# Fitting a minibinder to a bacterial DUF1817 protein

How can a small protein grip a surface where acidic side chains lie among aromatic and aliphatic ones? Burying greasy groups is favorable, but burying a carboxylate without a partner is costly. This site on a bacterial DUF1817 domain-containing protein poses that problem to a 63-residue minibinder.

Target sequence: MVKYPKMREELLETLRSLADREYQHKVWLEGDYPPGIECDSFDEAVHFLYDDTVLAENPDAAIGVIIEDEKEASLMSAVCQAIDLVFEVLGTEVSDEEYIKSAEWTMVVEAALKALQVMEVRSQIAVKI

Starting binder: PPASEQQREVRRRAREQFPDISWLDIIYPVGEARRAFLRAGRYGDFSAEELLERAAQRLREMQ

All structures here are modelled, and each effect comes from comparing predicted interfaces, with nothing measured. Mutations are always in the binder, and each mutant is compared with the baseline, the best design so far.

## 1. What does p.Tyr28Phe do?

Binder Tyr28, in the second helix, rests against target Tyr4, Thr53, Val65 and Ile66. Predicted affinity is essentially unchanged, so the baseline stays. Phenylalanine keeps these neighbors and adds target Val54 and Ala62, suggesting that the hydroxyl is dispensable.

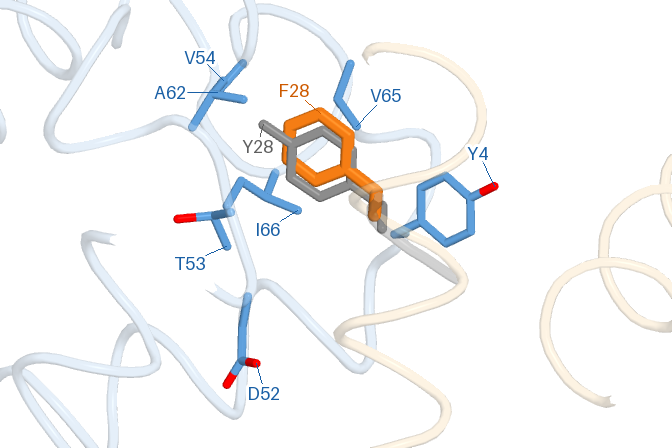
p.Tyr28Phe (old side chain gray, new orange) beside target Tyr4, Thr53, Val65 and Ile66 (blue). Dashes in these pictures mark polar contacts in a single prediction; the text goes by what most predictions agree on, which may be fewer bonds.

## 2. How does p.Arg34Ala/p.Tyr43His fare?

Binder Arg34 forms salt bridges with target Glu44 and Asp52 and hydrogen-bonds to His47, while loop residue Tyr43 touches target Glu38 and Cys39. Predicted affinity is much lower. His43 hydrogen-bonds to target Glu44, but Ala34 only grazes Asp52. Losing arginine's network is the likely cause, though neither mutation is isolated.

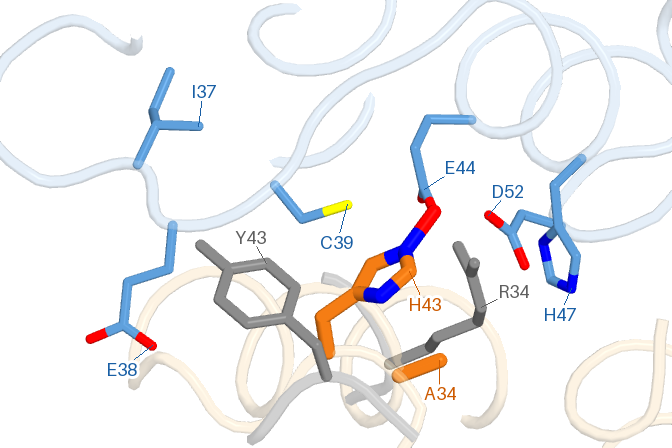
p.Arg34Ala/p.Tyr43His with target Glu38, Cys39, Glu44, His47 and Asp52.

## 3. What follows from p.Gly31Val/p.Arg34Lys?

Binder Gly31 brushes target Met7 and Asp52, a helical turn before Arg34 and its salt bridges. The mutant has far lower predicted affinity and no reliable placement. Valine may crowd the interface, lysine may replace arginine poorly, or both.

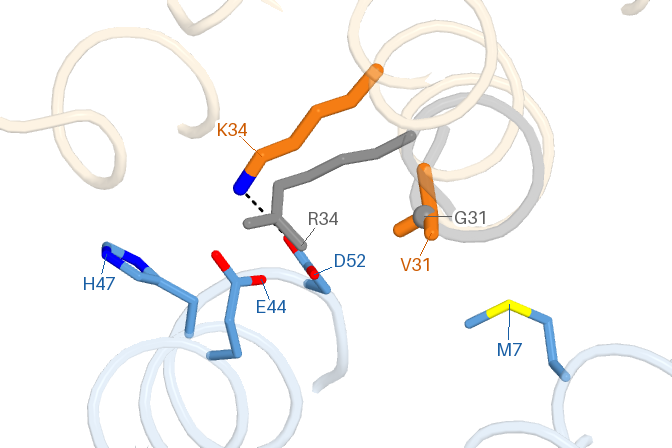
p.Gly31Val/p.Arg34Lys with target Met7, Glu44, His47 and Asp52.

## 4. Does p.Leu24Glu/p.Leu38Ala matter?

Binder Leu24 leans on target Val54, and Leu38 scarcely reaches target Glu44. Predicted affinity holds about level, leaving the baseline in place. Glu24 pairs with target Lys3, perhaps offsetting the lost packing, while Ala38 stays peripheral.

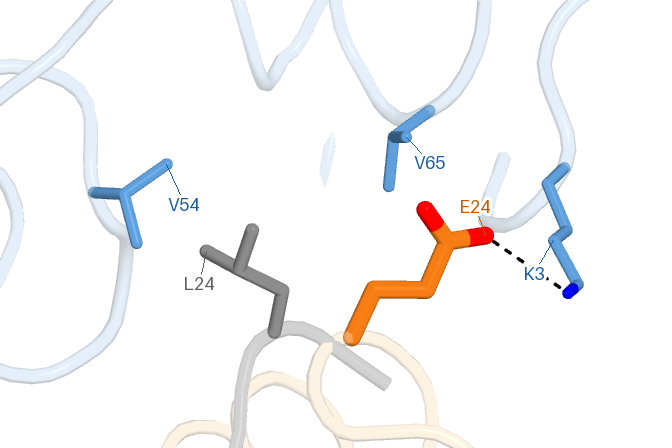
p.Leu24Glu with target Lys3, Val54 and Val65.

## 5. What about p.Gly31Tyr/p.Glu32Trp?

Binder Gly31 lies near target Met7, and Glu32 presses against it. Predicted affinity is far lower, and the binder finds no dependable position. The adjacent aromatic side chains may be too bulky for this closely fitted helix face.

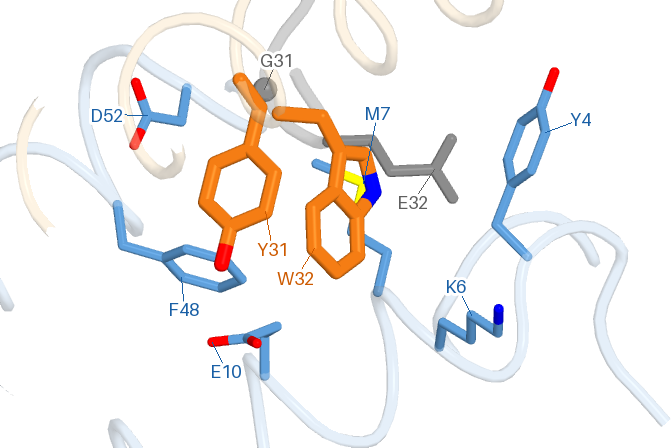
p.Gly31Tyr/p.Glu32Trp with target Met7, Glu10, Phe48 and Asp52.

## 6. How does p.Pro2Ser/p.Glu32Ile compare?

Binder Pro2, in the opening loop, skims target Asp51, while Glu32 meets target Met7. Again predicted affinity is much lower, with no trustworthy arrangement. The contacts cannot explain why, although this and the previous mutant both remove Glu32.

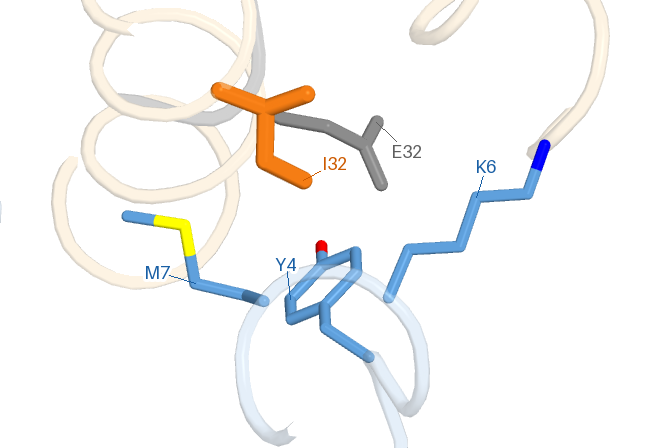
p.Glu32Ile with target Tyr4, Lys6 and Met7.

## 7. What happens with p.Pro29Leu?

Binder Pro29 sits within the second helix, against target Tyr4. Predicted affinity is higher, and this becomes the baseline. Leu29 touches the same tyrosine, while binder Gln7 gains hydrogen bonds to target His47 and Asp52, and Arg11 to the target's Asp51 backbone. Leucine restores the backbone NH that proline lacks, which may let the helix seat better.

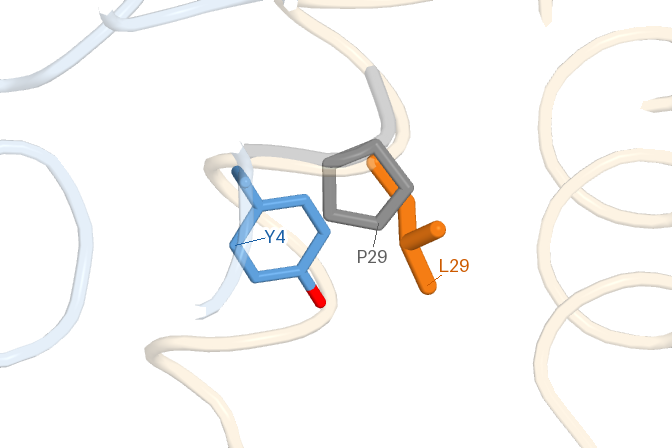
p.Pro29Leu with target Tyr4.

## 8. What does p.Gln7Asn/p.Ile27Leu change?

Binder Gln7, in the first helix, hydrogen-bonds to target His47 and Asp52, and Ile27 covers target Thr53 and Val54. The result is lower predicted affinity. Leu27 keeps its partners, but Asn7 bonds only to Asp52, so the shorter amide is the likelier cause.

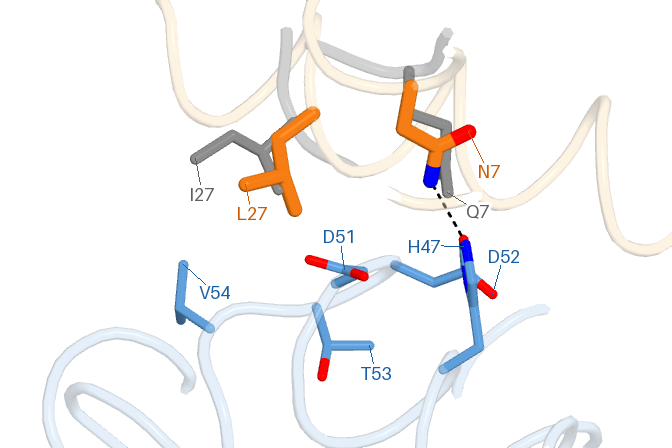
p.Gln7Asn/p.Ile27Leu with target His47, Asp52, Thr53 and Val54.

## 9. What comes of p.Ala3Ser/p.Gly31Arg?

Binder Ala3 is just within reach of target His47, as Gly31 is of target Met7 and Asp52. Predicted affinity ends up far lower. Ser3 remains marginal. Arg31 forms salt bridges with target Glu10 and Asp52, but the binder shifts and Gln7 loses its bond to Asp52. As with valine and tyrosine, position 31 seems short of room.

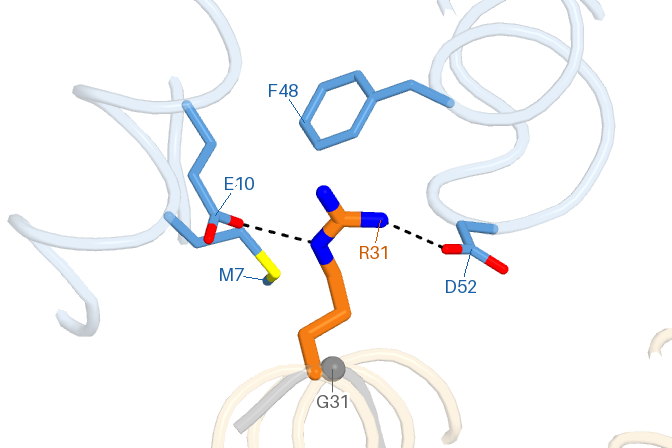
p.Gly31Arg with target Met7, Glu10, Phe48 and Asp52, the old binder laid onto the new pose.

## 10. What is the effect of p.Gln7Leu?

Besides bonding to target His47 and Asp52, binder Gln7 lies against Asp51. This single mutation gives much lower predicted affinity. Leucine nestles against His47 and Asp51, but its side chain cannot hydrogen-bond, probably leaving this polar patch unsatisfied.

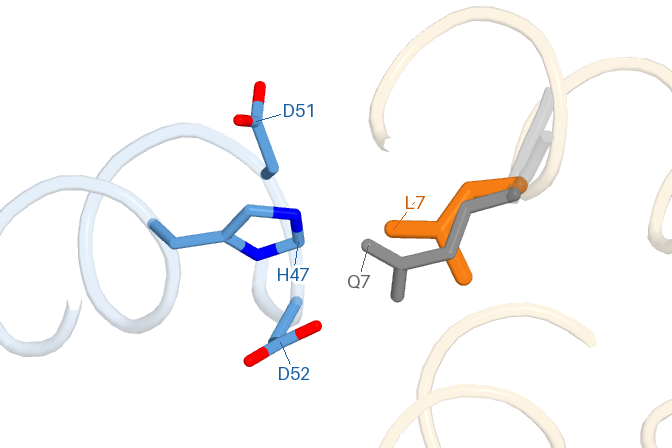
p.Gln7Leu with target His47, Asp51 and Asp52.

## 11. How does p.Arg34Lys/p.Met62Ser behave?

Binder Arg34 links target Glu44, His47 and Asp52, and Met62, in the third helix, touches target Lys3 and Tyr4. Predicted affinity is sharply lower. Lys34 retains only Asp52, and Ser62 makes no lasting contact. Lysine probably cannot span the partners of arginine's broad guanidinium group, though losing methionine may also contribute.

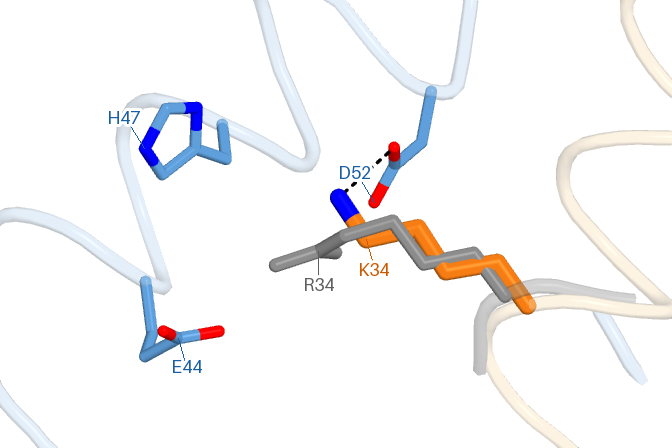
p.Arg34Lys with target Glu44, His47 and Asp52.

## 12. And p.Arg35Lys/p.Arg39Ala?

Binder Arg35 lies across target Met7 and Phe48 and pairs with Glu10, Glu44 and Asp52. Binder Arg39 also pairs with Glu10. Predicted affinity hardly moves, and the baseline stands. Lys35 keeps Glu10 and Phe48, while Ala39 lets go, so the lost salt bridges appear expendable.

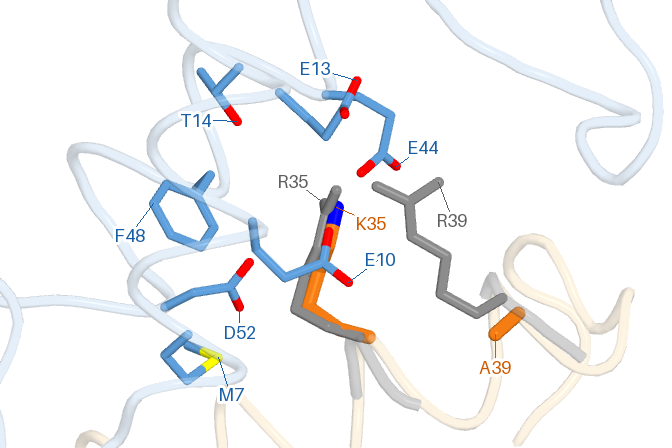
p.Arg35Lys/p.Arg39Ala with target Met7, Glu10, Glu44, Phe48 and Asp52.

## 13. Where does p.Gln7Trp/p.Asp25Leu lead?

Binder Gln7 bonds to target His47 and Asp52, while Asp25 pairs with target Lys3 and hydrogen-bonds to Tyr4. Predicted affinity is far lower, and the placement is uncertain. Losing the amide fits the leucine result at position 7, but removing the carboxylate could matter too.

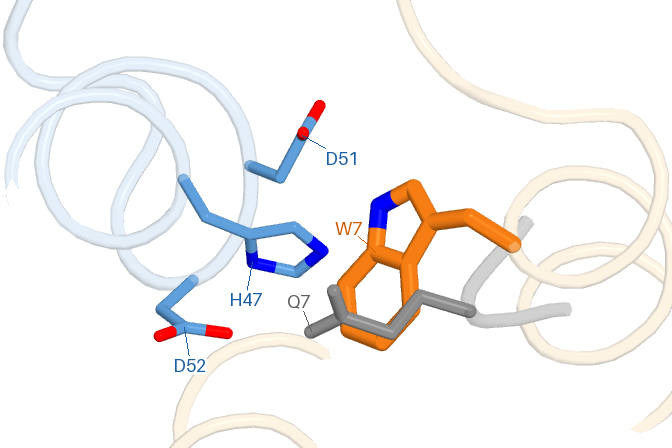
p.Gln7Trp with target His47, Asp51 and Asp52, the mutant laid onto the earlier design's pose.

## 14. What does p.Arg35Ala/p.Tyr43Trp bring?

Binder Arg35 covers target Met7 and Phe48 amid its salt bridges, and Tyr43 bonds to the target's Glu38 backbone. Much lower predicted affinity follows. Ala35 reaches only target Glu10, and Trp43 lies on target Cys39 and Glu44 without that bond. Either could be responsible, but alanine uncovers Phe48, which lysine still touches.

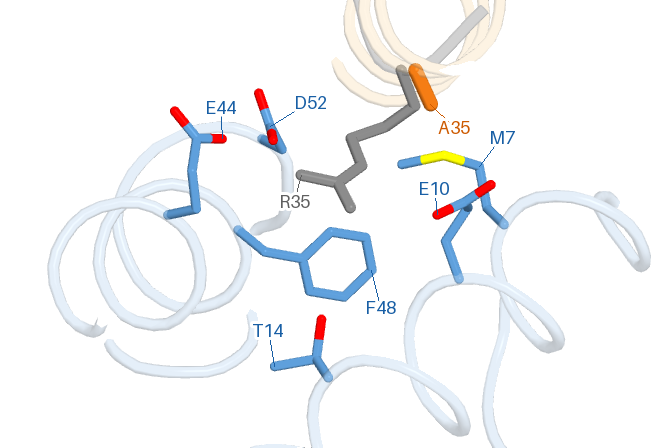
p.Arg35Ala with target Met7, Glu10, Glu44, Phe48 and Asp52.

## 15. How does p.Leu24Val/p.Arg35Met turn out?

Binder Leu24 now only grazes target Ala61 and Val65, while Arg35 combines packing with salt bridges. The mutant has higher predicted affinity, and both mutations enter the baseline. Val24 settles against Val65, and Met35 covers target Met7, Glu10 and Phe48 without any charge. Length and packing seem to matter more than charge at position 35, though valine may share the credit.

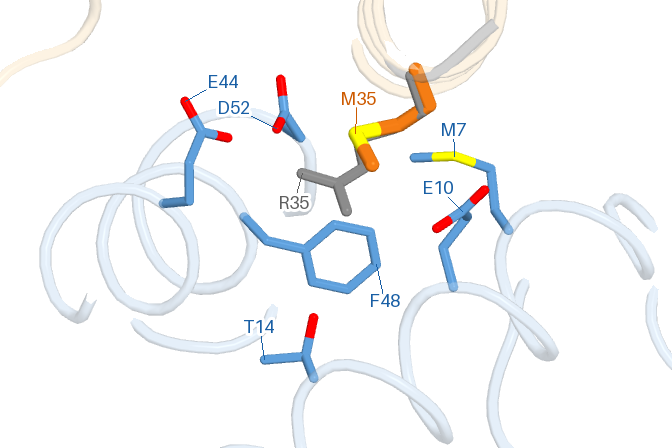
p.Arg35Met with target Met7, Glu10 and Phe48.

## 16. What results from p.Ser4Pro/p.Tyr28Ile?

Binder Ser4, starting the first helix, lightly touches target His47 and Asp51. Binder Tyr28 contacts target Tyr4, Met7, Thr53, Val54, Val65 and Ile66, and bonds to the Val54 backbone. Predicted affinity is higher, so both mutations are carried forward. Pro4 fits against His47 and Asp51, and Ile28 keeps Tyr4, Met7, Thr53 and Ile66. Proline often suits a helix's start, and the ring at 28 appears unnecessary, but their contributions cannot be separated.

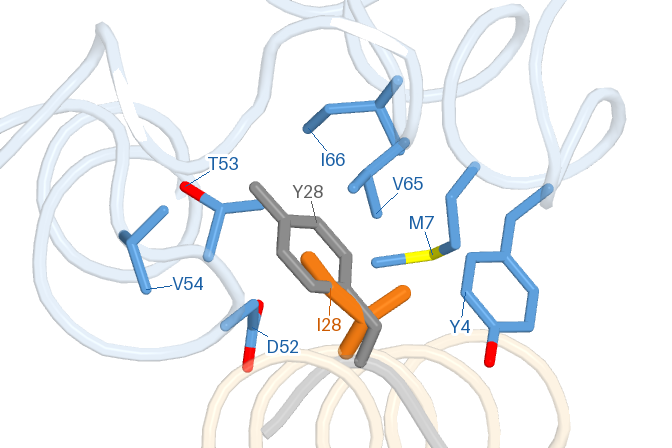
p.Tyr28Ile with target Tyr4, Met7, Thr53 and Ile66.

## 17. What does p.Gln7Asn/p.Tyr43Arg do?

Binder Gln7 bonds to target His47, Asp52 and the Asp51 backbone, while Tyr43 touches target Glu38, Cys39 and Glu44. Predicted affinity is lower, and the baseline is retained. Arg43 gains a salt bridge to Glu44, but Asn7 again holds only Asp52, suggesting that it is too short.

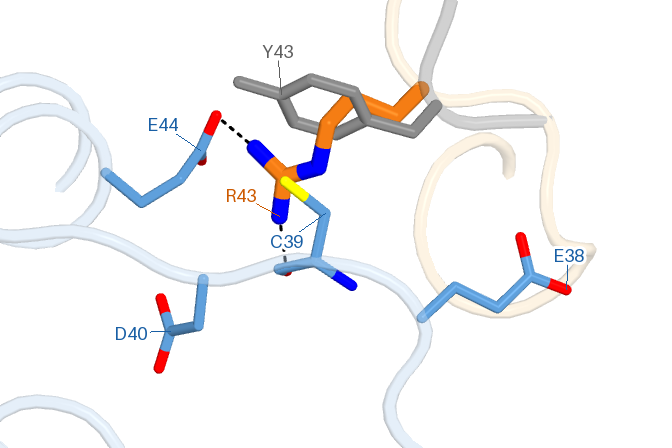
p.Tyr43Arg with target Glu38, Cys39 and Glu44.

## What does this target want from a binder?

The best design is mutant 16, p.Ser4Pro/p.Leu24Val/p.Tyr28Ile/p.Pro29Leu/p.Arg35Met, with a confidently modelled interface and far higher predicted affinity than the start.

Its sequence: PPAPEQQREVRRRAREQFPDISWVDIIILVGEARMAFLRAGRYGDFSAEELLERAAQRLREMQ

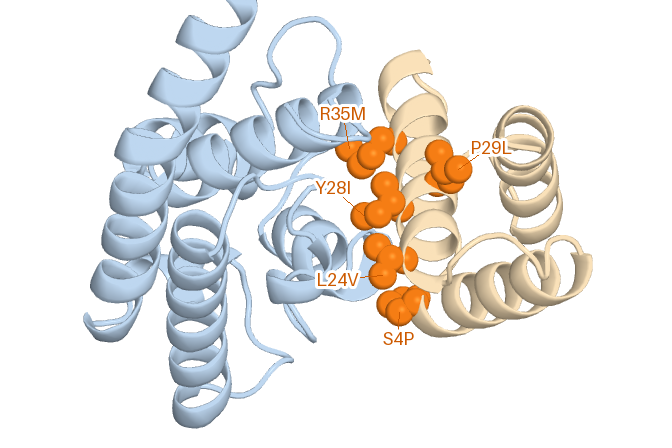
The whole complex, target pale blue and binder pale orange, with side chains that differ from the start as orange spheres.

The predictions favor binder Gln7 and Arg34, whose long polar side chains serve target His47 and Asp52, with arginine also reaching Glu44. Around them they favor nonpolar packing: Pro4 on target His47 and Asp51, Val24 on Val65, Ile27 and Ile28 around Thr53, Leu29 on Tyr4, and a long side chain such as Met35 over Met7 and Phe48.

They argue against proline at binder position 29, a shorter or nonpolar side chain at 7, and replacing Arg34. Gly31, Glu32, Asp25 and Tyr43 are also worth keeping, although they, like Arg34, are only ever changed alongside another residue. An added salt bridge is no guarantee of higher predicted affinity, even on this acidic surface.